The starting design was a 75-residue minibinder with two helices joined by a loop, and modelling could not settle how it sat on its target, a winged helix DNA-binding domain-containing protein from Actinomycetes. None of these binders was ever made or assayed; all structures and binding effects are computed predictions.

Target sequence: MTGHEGRGRLDEIIHPVTRLSICGVLAAGPRWVEFSVVRDTVGVSDSVLSKQSRILEDAGYLAVRKGAIGRRPRTWFRLTDEGRTAFTEHLAWLQNAARLTAGQAPADDGDPEN

Starting binder sequence: MSEEEEKKLLEMLEEIVKKLAALLFVGEKFEETIEERGADFDEEIREKLPAVVSFIKKQYEEIQEKVKELKERLA

Co-folded model of the target and the binder:
């Protein structure tokens, strides 16, 4: 909402690799992805996924659905609308930071305007 | 740009490359999972995932090239 509009926004909750990867899996697909699919795709343990997904949930970025098939407990994840927006802006920030800086460094050898 | 500023930029770009590499890895892994479990995923995932992975791959390659160029100038 500030002068950062339109250039993406660094999100410290999403920036760590594991949480970034969780968001990436969930953003690529539809609304709900089962725990084991996220776990196996990101390549982490049950406990790591549980902990990292809880951090995302507490931030309002991730929704959790619990259920059962027979006696098997099942957990499903999806990005909330807020989470999807935050992730998309975080990706834009990553891309913009790289482009702006690389475009300036070699050609702007000591340019005083910035 | 000062040499110190260029080194800080390189560190930031290298972190960005690592993050995009992680995303690319999980995207490609997800494609493999969908191929193996195809009946368990809806058609929208199966249709859109390759485009998402291709987008991430393009971003990764563009930034990686800029990192390489900056490293060469700083060497």
């Amino acid at each position: 909402m500030t002068g950062h509009e339109g250039r993406g926004r660094l999100d410290e909750i999403i920036h760590p690799v594991t949480r970034l990867s969780i968001c990436g899996v969930l953003a690529a697909g539809p609304r709900w992805v089962e725990f084991s699919v996220v776990r196996d795709t990101v390549g982490v343990s049950d406990s790591v996924l549980s902990k990292q997904s809880r951090i995302l949930e507490d931030a309002g970025y991730l929704a959790v659905r619990k259920g059962a098939i027979g006696r098997r407990p099942r957990t499903w994840f999806r990005l909330t609308d807020e989470g999807r927006t935050a992730f998309t802006e975080h990706l834009a920030w990553l891309q913009n930071a790289a482009r702006l800086t690389a475009g300036q460094a070699p050609a702007d050898d000591g340019d005083p305007e910035n | 740009m000062s040499e110190e500023e260029e080194k800080k930029l390189l560190e930031m770009l290298e972190e960005i490359v690592k993050k995009l590499a992680a995303l690319l890895f999980v995207g490609e892994k997800f494609e493999e999972t969908i191929e193996e479990r195809g009946a368990d995923f809806d058609e929208e995932i199966r249709e859109k995932l390759p485009a998402v992975v291709s987008f991430i791959k393009k971003q990764y390659e563009e930034i990686q090239e800029k990192v390489k160029e900056l490293k060469e100038r700083l060497a």

Round 1 made the binder substitutions Lys29→Ile + Asp42→Leu + Ile63→Leu + Lys66→Glu, and the variant underperformed the starting design in silico. The changes spanned both helices and the loop. Neither design could be placed reliably on the target, so no contacts explained the difference, and the start remained the running best.

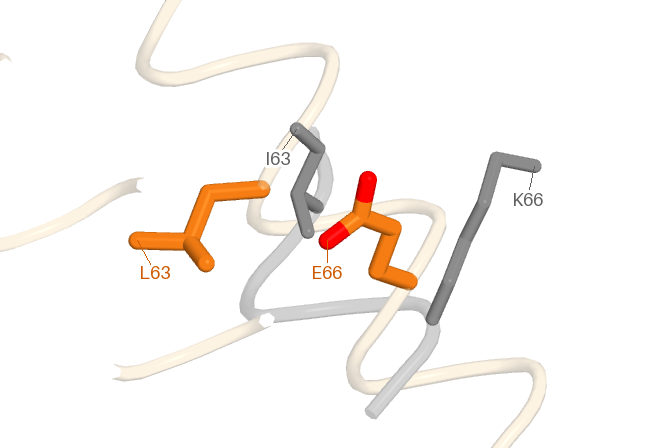
Lys66→Glu and Ile63→Leu, with the old binder laid onto the new pose; close-ups show old side chains in gray, new ones in orange and target residues in blue, though none is near enough here. Only one of the repeated predictions is pictured each time, with dashes for its possible hydrogen bonds; the text counts only contacts that most of the models share.

Round 2 tried Thr33→Ile alone, and predicted binding was far stronger. The binder now had a defined pose, with Ile33, on the first helix, resting against target Asp40 and Thr41. Isoleucine is branched like threonine but larger and wholly nonpolar, so it probably covered the carbon-bearing parts of those residues better. The substitution was carried forward.

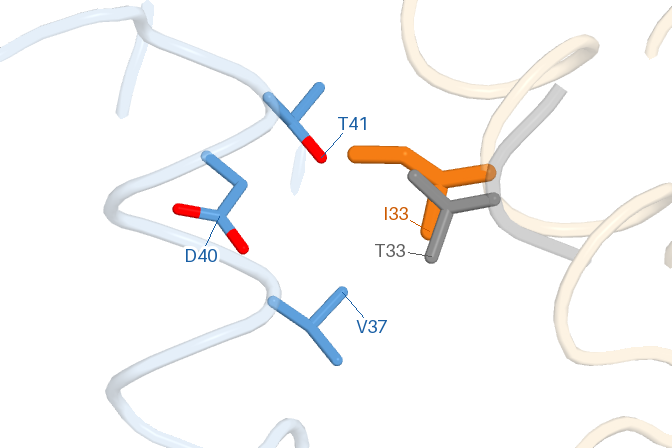
Thr33→Ile with target Val37, Asp40 and Thr41.

In round 3, Lys18→Tyr was predicted to bind far worse than the running best. Lys18, on the first helix, had made no consistent contact with the target, yet with a bulky aromatic ring there the binder's placement became uncertain. No lost lysine contact accounted for this, and lysine stayed.

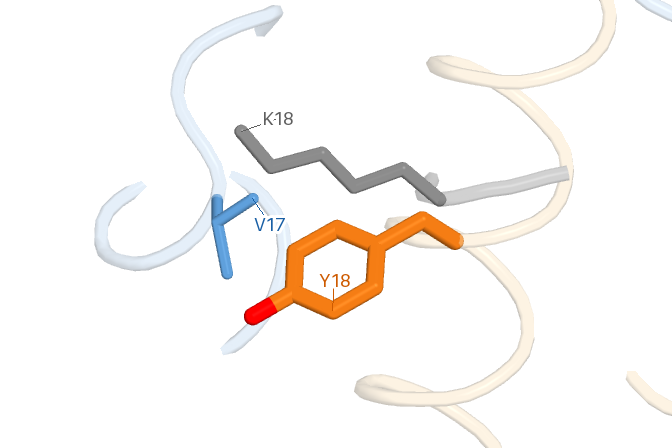
Lys18→Tyr with target Val17.

Round 4 paired Lys19→Arg + Lys48→Arg and outperformed the running best in silico. On the first helix, Lys19 had hydrogen-bonded to the backbone of target His15 while lying against His15, Val17, Leu20 and Leu94. Arg19 preserved all of this and added a hydrogen bond to the histidine side chain. On the second helix, Arg48 bonded to the backbone of target Ala28, where lysine had found no regular partner. Arginine's longer reach and extra hydrogen-bond donors plausibly helped, though the two effects could not be separated. Binder Phe55 eased away from target Gln95, and both arginines were kept.

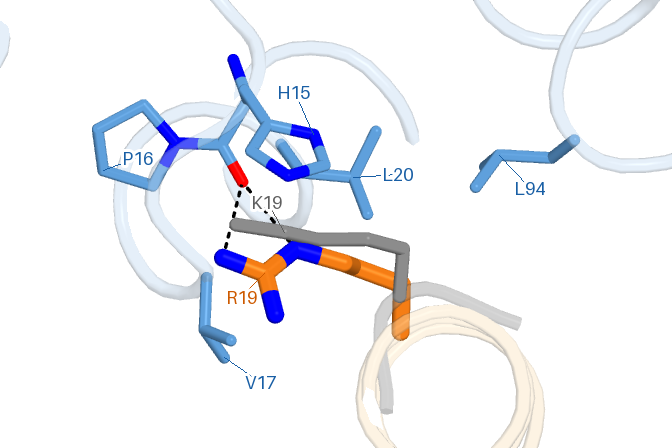
Lys19→Arg with target His15, Pro16, Val17, Leu20 and Leu94.

Val26→Ala + Phe55→Glu, in round 5, was predicted to destabilize the complex greatly. Val26, on the first helix, had sat against target Ser21, whereas alanine only grazed Val25 and Thr41. On the second helix, Glu55 gave up a faint contact with target Gln95. Binder Phe30 and Phe41 also lost their packing against target Gly29 and Pro30, respectively. Shrinking the valine may have loosened that whole patch, but it was not tested alone. The pair was dropped.

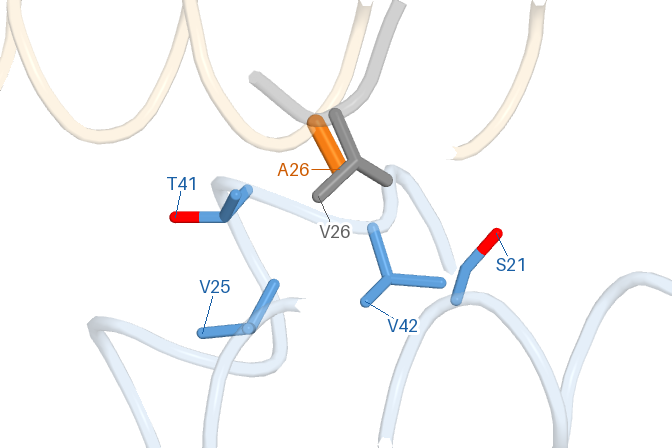
Val26→Ala with target Ser21, Val25, Thr41 and Val42.

Round 6 combined Leu23→Ile + Phe25→Leu + Phe30→Tyr + Arg37→Gln, giving what was expected to be a much weaker binder. In the running best, Leu23 met target Leu20, Phe25 skimmed Thr41 and Val42, and Phe30 covered Val25, Ala28, Gly29 and Thr41. From the binder's loop, Arg37 formed a salt bridge with target Asp40. The variant had no dependable pose and was discarded. Removing the charge or bringing a hydroxyl into a largely nonpolar patch could each have contributed.

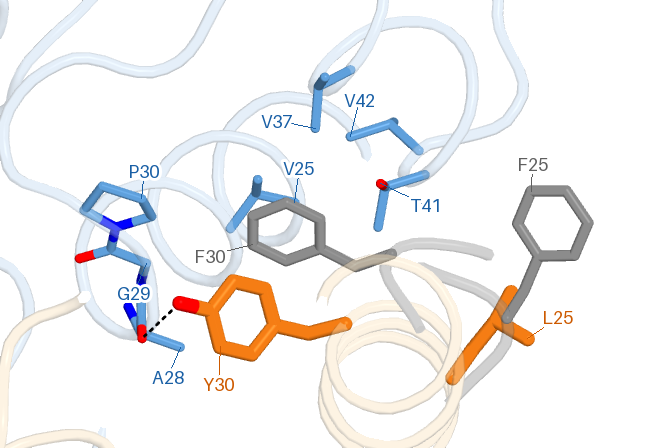
Phe30→Tyr and Phe25→Leu with target Val25, Ala28, Gly29, Pro30, Val37, Thr41 and Val42.

With Val26→Ser + Arg37→Asn + Ile45→Leu + Gln59→His in round 7, predicted binding was far weaker, and nothing was kept. All four original residues had touched the target: Val26 at Ser21, Arg37 at Asp40, and, from the second helix, Ile45 at Gly29 and Pro30 and Gln59 through a hydrogen bond to Gln95. The variant could not be positioned with confidence, leaving each substitution's share unknown.

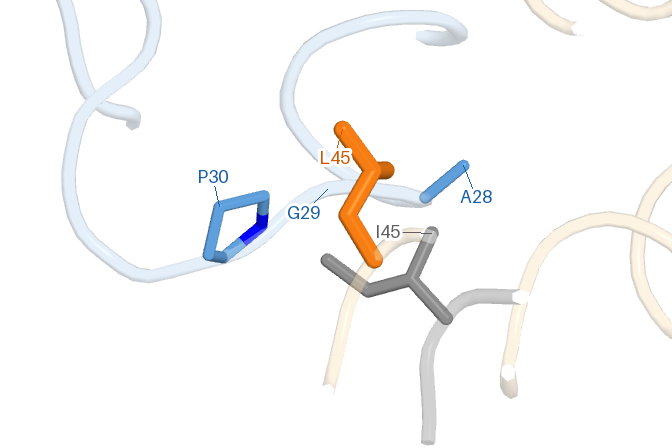
Ile45→Leu with target Ala28, Gly29 and Pro30.

Round 8 introduced Lys18→Leu + Ala22→Ile, which underperformed badly in silico and was set aside. By now Lys18 leaned on target Val17, and Ala22, a helical turn along, lightly brushed Val17 and Ser21. A branched isoleucine may have been too large for that gap, although the variant gave no trustworthy pose in which to check.

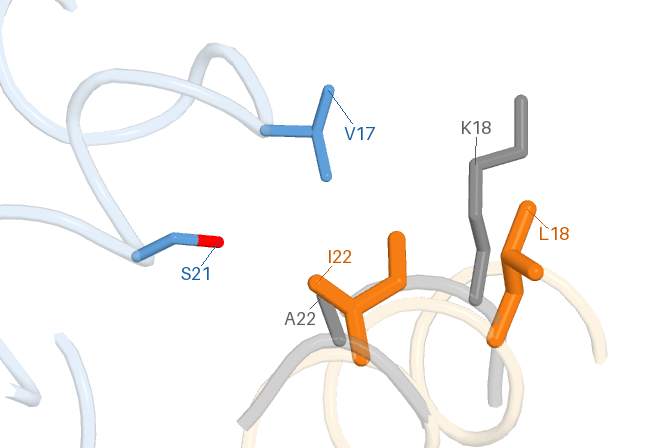
Ala22→Ile and Lys18→Leu with target Val17 and Ser21.

Round 9 tested Arg37→Trp by itself, and the design was predicted to bind far worse. Tryptophan is large but uncharged, so it could not replace the loop's salt bridge to target Asp40, and the pose became unresolved. Either the missing charge or the added bulk might have been responsible. Arginine was retained.

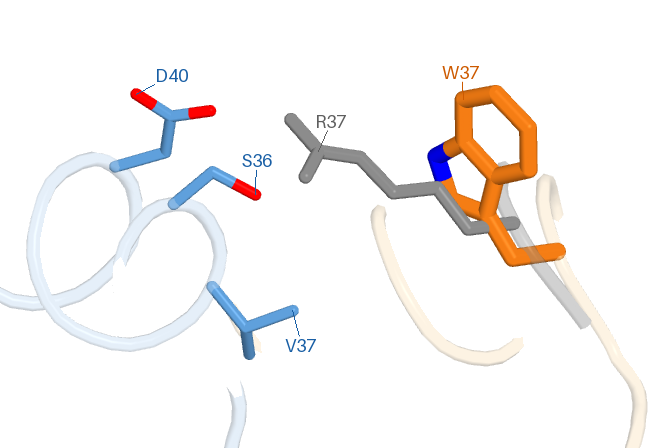
Arg37→Trp, with the variant laid onto the earlier design's pose, beside target Ser36, Val37 and Asp40.

In round 10, Lys29→Arg + Lys66→Arg left predicted binding essentially unchanged. Arg29, on the first helix, lay against target Thr41 just as lysine had, while Arg66, on the second, picked up a contact with target Ala102. Both substitutions conserved the charge, and the extra contact apparently added little. The running best stood.

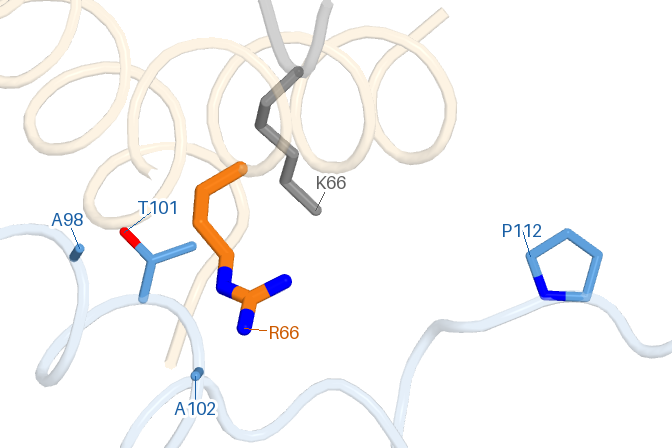
Lys66→Arg with target Ala98, Thr101, Ala102 and Pro112.

Round 11 brought Met1→Ile + Leu23→Phe + Phe41→Trp + Leu49→Tyr, a set predicted to destabilize the complex severely. Met1 had lacked a lasting partner, and Leu49 had only skimmed target Ala28. Leu23, however, had fitted against target Leu20, and the loop's Phe41 against target Pro30 and Val37. Larger rings may have crowded these already occupied sites, but no clear pose emerged to confirm it. The set was rejected.

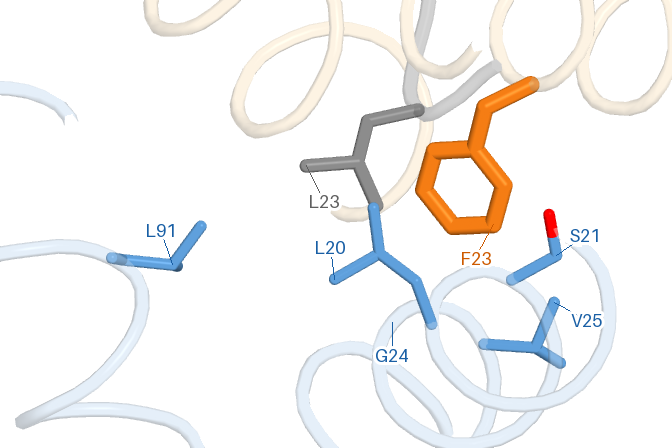
Leu23→Phe with target Leu20, Ser21, Gly24, Val25 and Leu91.

For round 12, Ile16→Val + Arg19→His + Phe30→Leu + Ile45→Thr, predicted binding was weaker. The binder shifted, and position 16 moved from target Ala97 to Leu94. His19 held the backbone hydrogen bond to target His15 and found another to His90, but lost the His15 side-chain bond and the Val17 contact. Leu30 reached only Thr41 of the target patch that phenylalanine had covered, and Thr45 left target Gly29 and Pro30 to bond with the Ala28 backbone. Binder Met12, Glu15 and Leu23 gained contacts with target Ala97, His15 and Phe87, respectively. These gains seemingly did not repay the losses, and the variant was dropped.

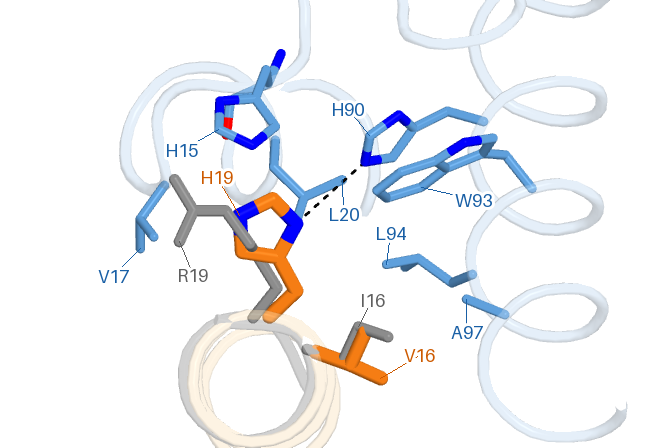
Arg19→His and Ile16→Val with target His15, Val17, Leu20, His90, Trp93, Leu94 and Ala97.

Round 13 made Ala22→Pro + Phe30→Lys + Ile45→Val + Gln59→Ser and was expected to yield a far weaker binder. No reliable placement remained, and several causes were plausible. Proline disrupts helices, lysine put a charge where Phe30 had covered target Val25 and Ala28, and the shorter residues at 45 and 59 may have fallen short of target Pro30 and Gln95. None was adopted.

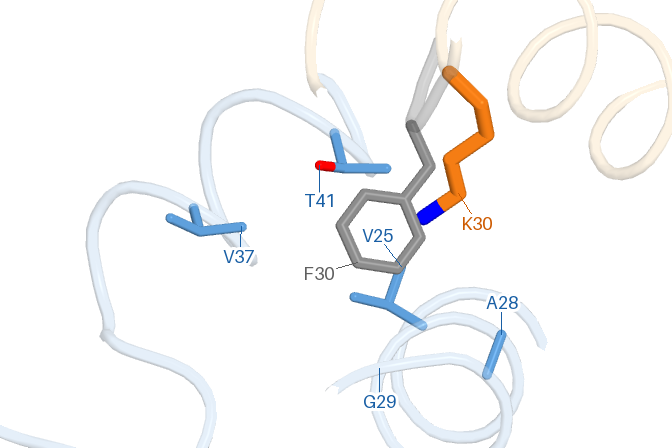
Phe30→Lys, with the variant laid onto the earlier design's pose, beside target Val25, Ala28, Gly29, Val37 and Thr41.

Round 14 combined Met12→Leu + Ile16→Val + Lys29→Arg + Phe55→Glu and was predicted to stabilize the complex. Early in the first helix, Met12 had scarcely reached target Ala97, whereas Leu12 nestled against both Trp93 and Ala97. Val16 met target Leu94 instead of Ala97, so the two aliphatic side chains may have shared this hydrophobic surface more effectively. Arg29 stayed on target Thr41 and hydrogen-bonded to the Asp40 backbone, and the unchanged binder Lys66 bonded to the backbone of target Ala98. Glu55 lost phenylalanine's marginal contact with target Gln95; its being tolerated here suggested that Val26→Ala had been the costlier change in round 5. No single substitution could be credited, and all four entered the running best.

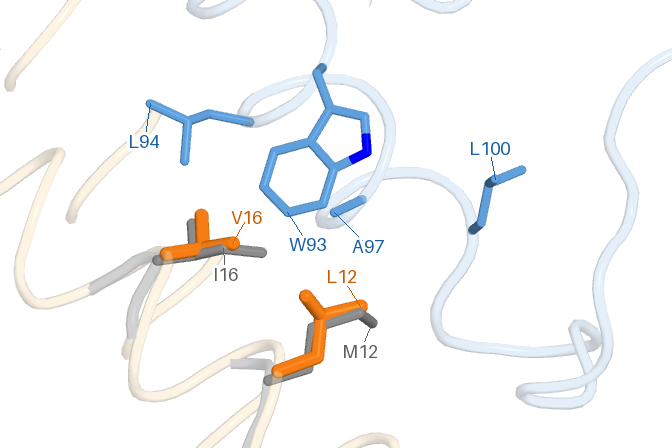
Ile16→Val and Met12→Leu with target Trp93, Leu94, Ala97 and Leu100.

Arg37→Asn, alone in round 15, underperformed in silico by a wide margin. The short, neutral asparagine made no persistent target contact, so the salt bridge to Asp40 was gone. Binder Lys66 also lost its bond to target Ala98, while Val26 gained a contact with target Val42. Since both a small polar residue and a large aromatic one had fared poorly here, arginine's charge and reach were probably what mattered, and it stayed.

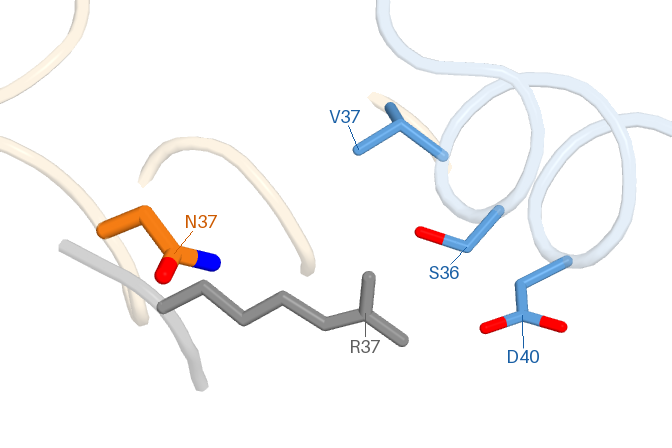
Arg37→Asn with target Ser36, Val37 and Asp40.

Round 16 tried Phe30→Leu + Ile34→Tyr, which was predicted to bind worse. Leu30 still touched target Val25, Ala28 and Thr41 but missed Gly29 and Val37, suggesting that the broad phenyl ring spanned this patch better. Tyr34, a turn along the helix, only grazed target Ala28, where isoleucine had made no regular contact. The bond from binder Lys66 to target Ala98 also disappeared. Neither substitution was kept.

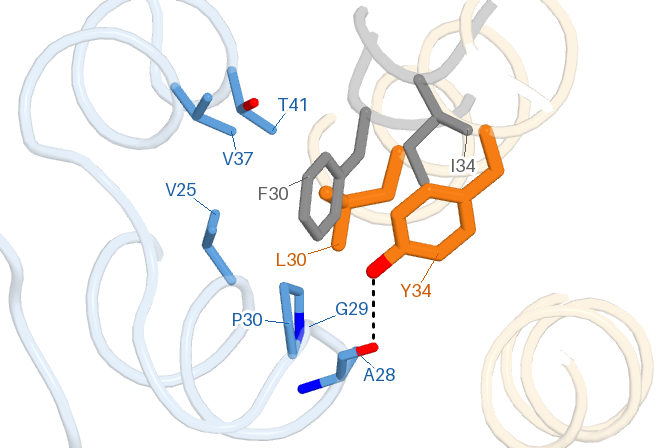
Phe30→Leu and Ile34→Tyr with target Val25, Ala28, Gly29, Pro30, Val37 and Thr41.

In round 17, Val16→Phe + Ala22→Asn made predicted binding much weaker and was discarded. Val16 had rested on target Leu94, and Ala22 had just reached target Val17 and Ser21. With both enlarged, the binder no longer docked convincingly, perhaps because the first helix could not approach closely enough.

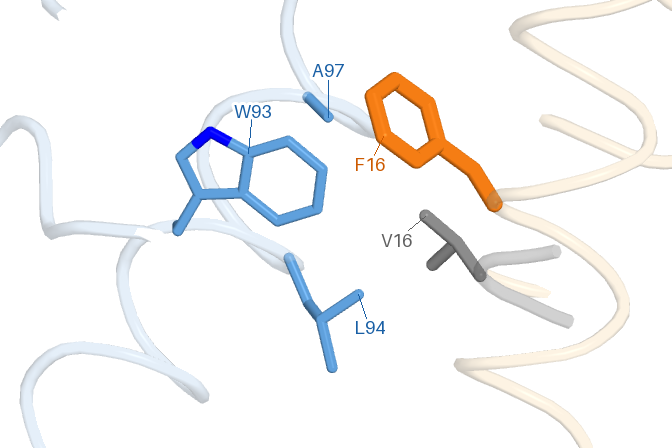
Val16→Phe with target Trp93, Leu94 and Ala97.

Round 18, Met1→His + Arg29→Asn, performed about as well as the running best in silico. The binder's first residue moved from target Ala105 to Ala102. Asn29 remained against target Thr41 and bonded to that residue's backbone in place of Asp40's. Elsewhere, binder Leu13 gained a contact with target Ala97, while Gln59 lost its hydrogen bond to target Gln95. The exchanges appeared to balance, and the running best was unchanged.

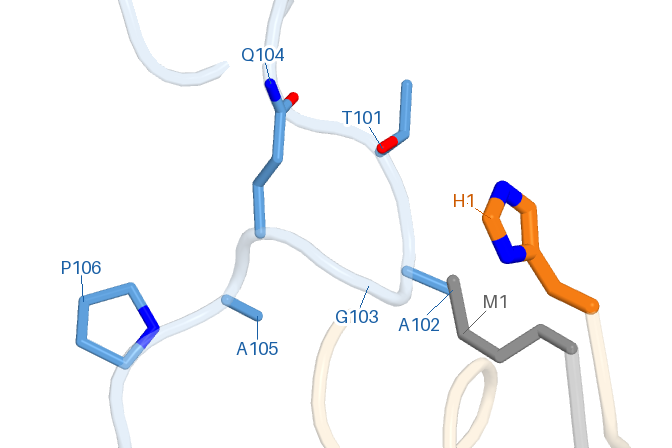
Met1→His with target Thr101, Ala102, Gly103, Gln104, Ala105 and Pro106.

Round 19 paired Arg29→Tyr + Ile63→Leu, and the result was expected to be a far weaker binder. Tyr29 touched target Thr41 but made no backbone hydrogen bond, while Leu63, on the second helix, met target Ala98 as isoleucine had. The pose moved: binder Leu23 and Val26 gained target Phe87 and Gly24, but Leu12, Phe30 and Ile33 lost target Trp93, Thr41 and Asp40, respectively. That rearrangement may explain the decline, though either substitution could have caused it. Both were dropped.

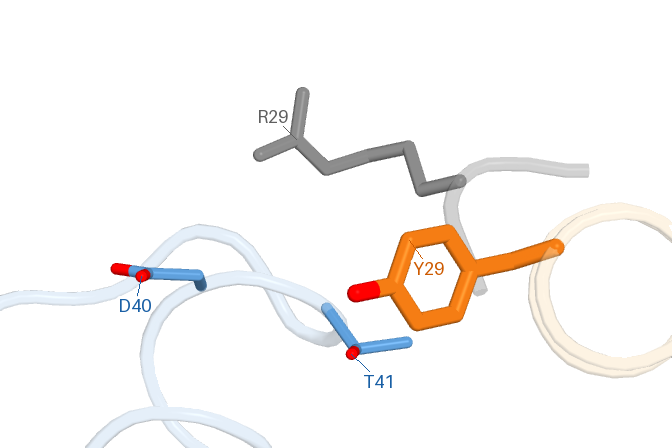
Arg29→Tyr with target Asp40 and Thr41.

The best design overall came from round 14 and carried Met12→Leu + Ile16→Val + Lys19→Arg + Lys29→Arg + Thr33→Ile + Lys48→Arg + Phe55→Glu. It had a confidently modelled interface and was predicted to bind far better than the start.

Final binder sequence: MSEEEEKKLLELLEEVVKRLAALLFVGERFEEIIEERGADFDEEIRERLPAVVSEIKKQYEEIQEKVKELKERLA

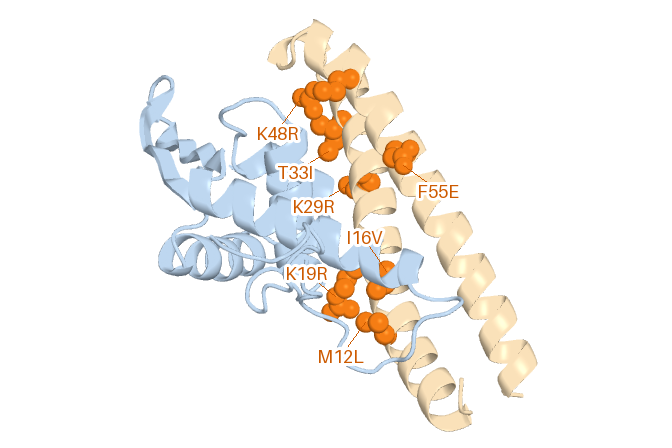
The whole final complex, with the target in pale blue, the binder in pale orange and side chains that differ from the start as orange spheres.

Against this target, the predictions favor a first helix with closely fitted nonpolar side chains: Leu12 and Val16 on target Trp93, Leu94 and Ala97, Leu23 on target Leu20, Val26 on target Ser21, and Phe30 across the target patch around Val25, Ala28 and Val37. Ile33, against target Asp40 and Thr41, has the clearest support, having given a large predicted gain by itself.

Around that core, they favor long hydrogen-bond donors, above all Arg37 for the salt bridge to target Asp40, along with Arg19 at target His15 and Arg48 at the target's Ala28 backbone. Binder position 29 appears to accept lysine, arginine or asparagine. Phe41 and Ile45 on target Pro30, Gln59 on target Gln95, and Ile63 and Lys66 at target Ala98 round out the modelled interface, though none was tested alone.

The predictions argue most directly against replacing the binder's Arg37 or putting tyrosine at position 18. Less certainly, because these changes came in groups, they discourage replacing Phe30, shrinking Val26, enlarging Ala22, and placing aromatic rings at binder positions 16, 23 or 29.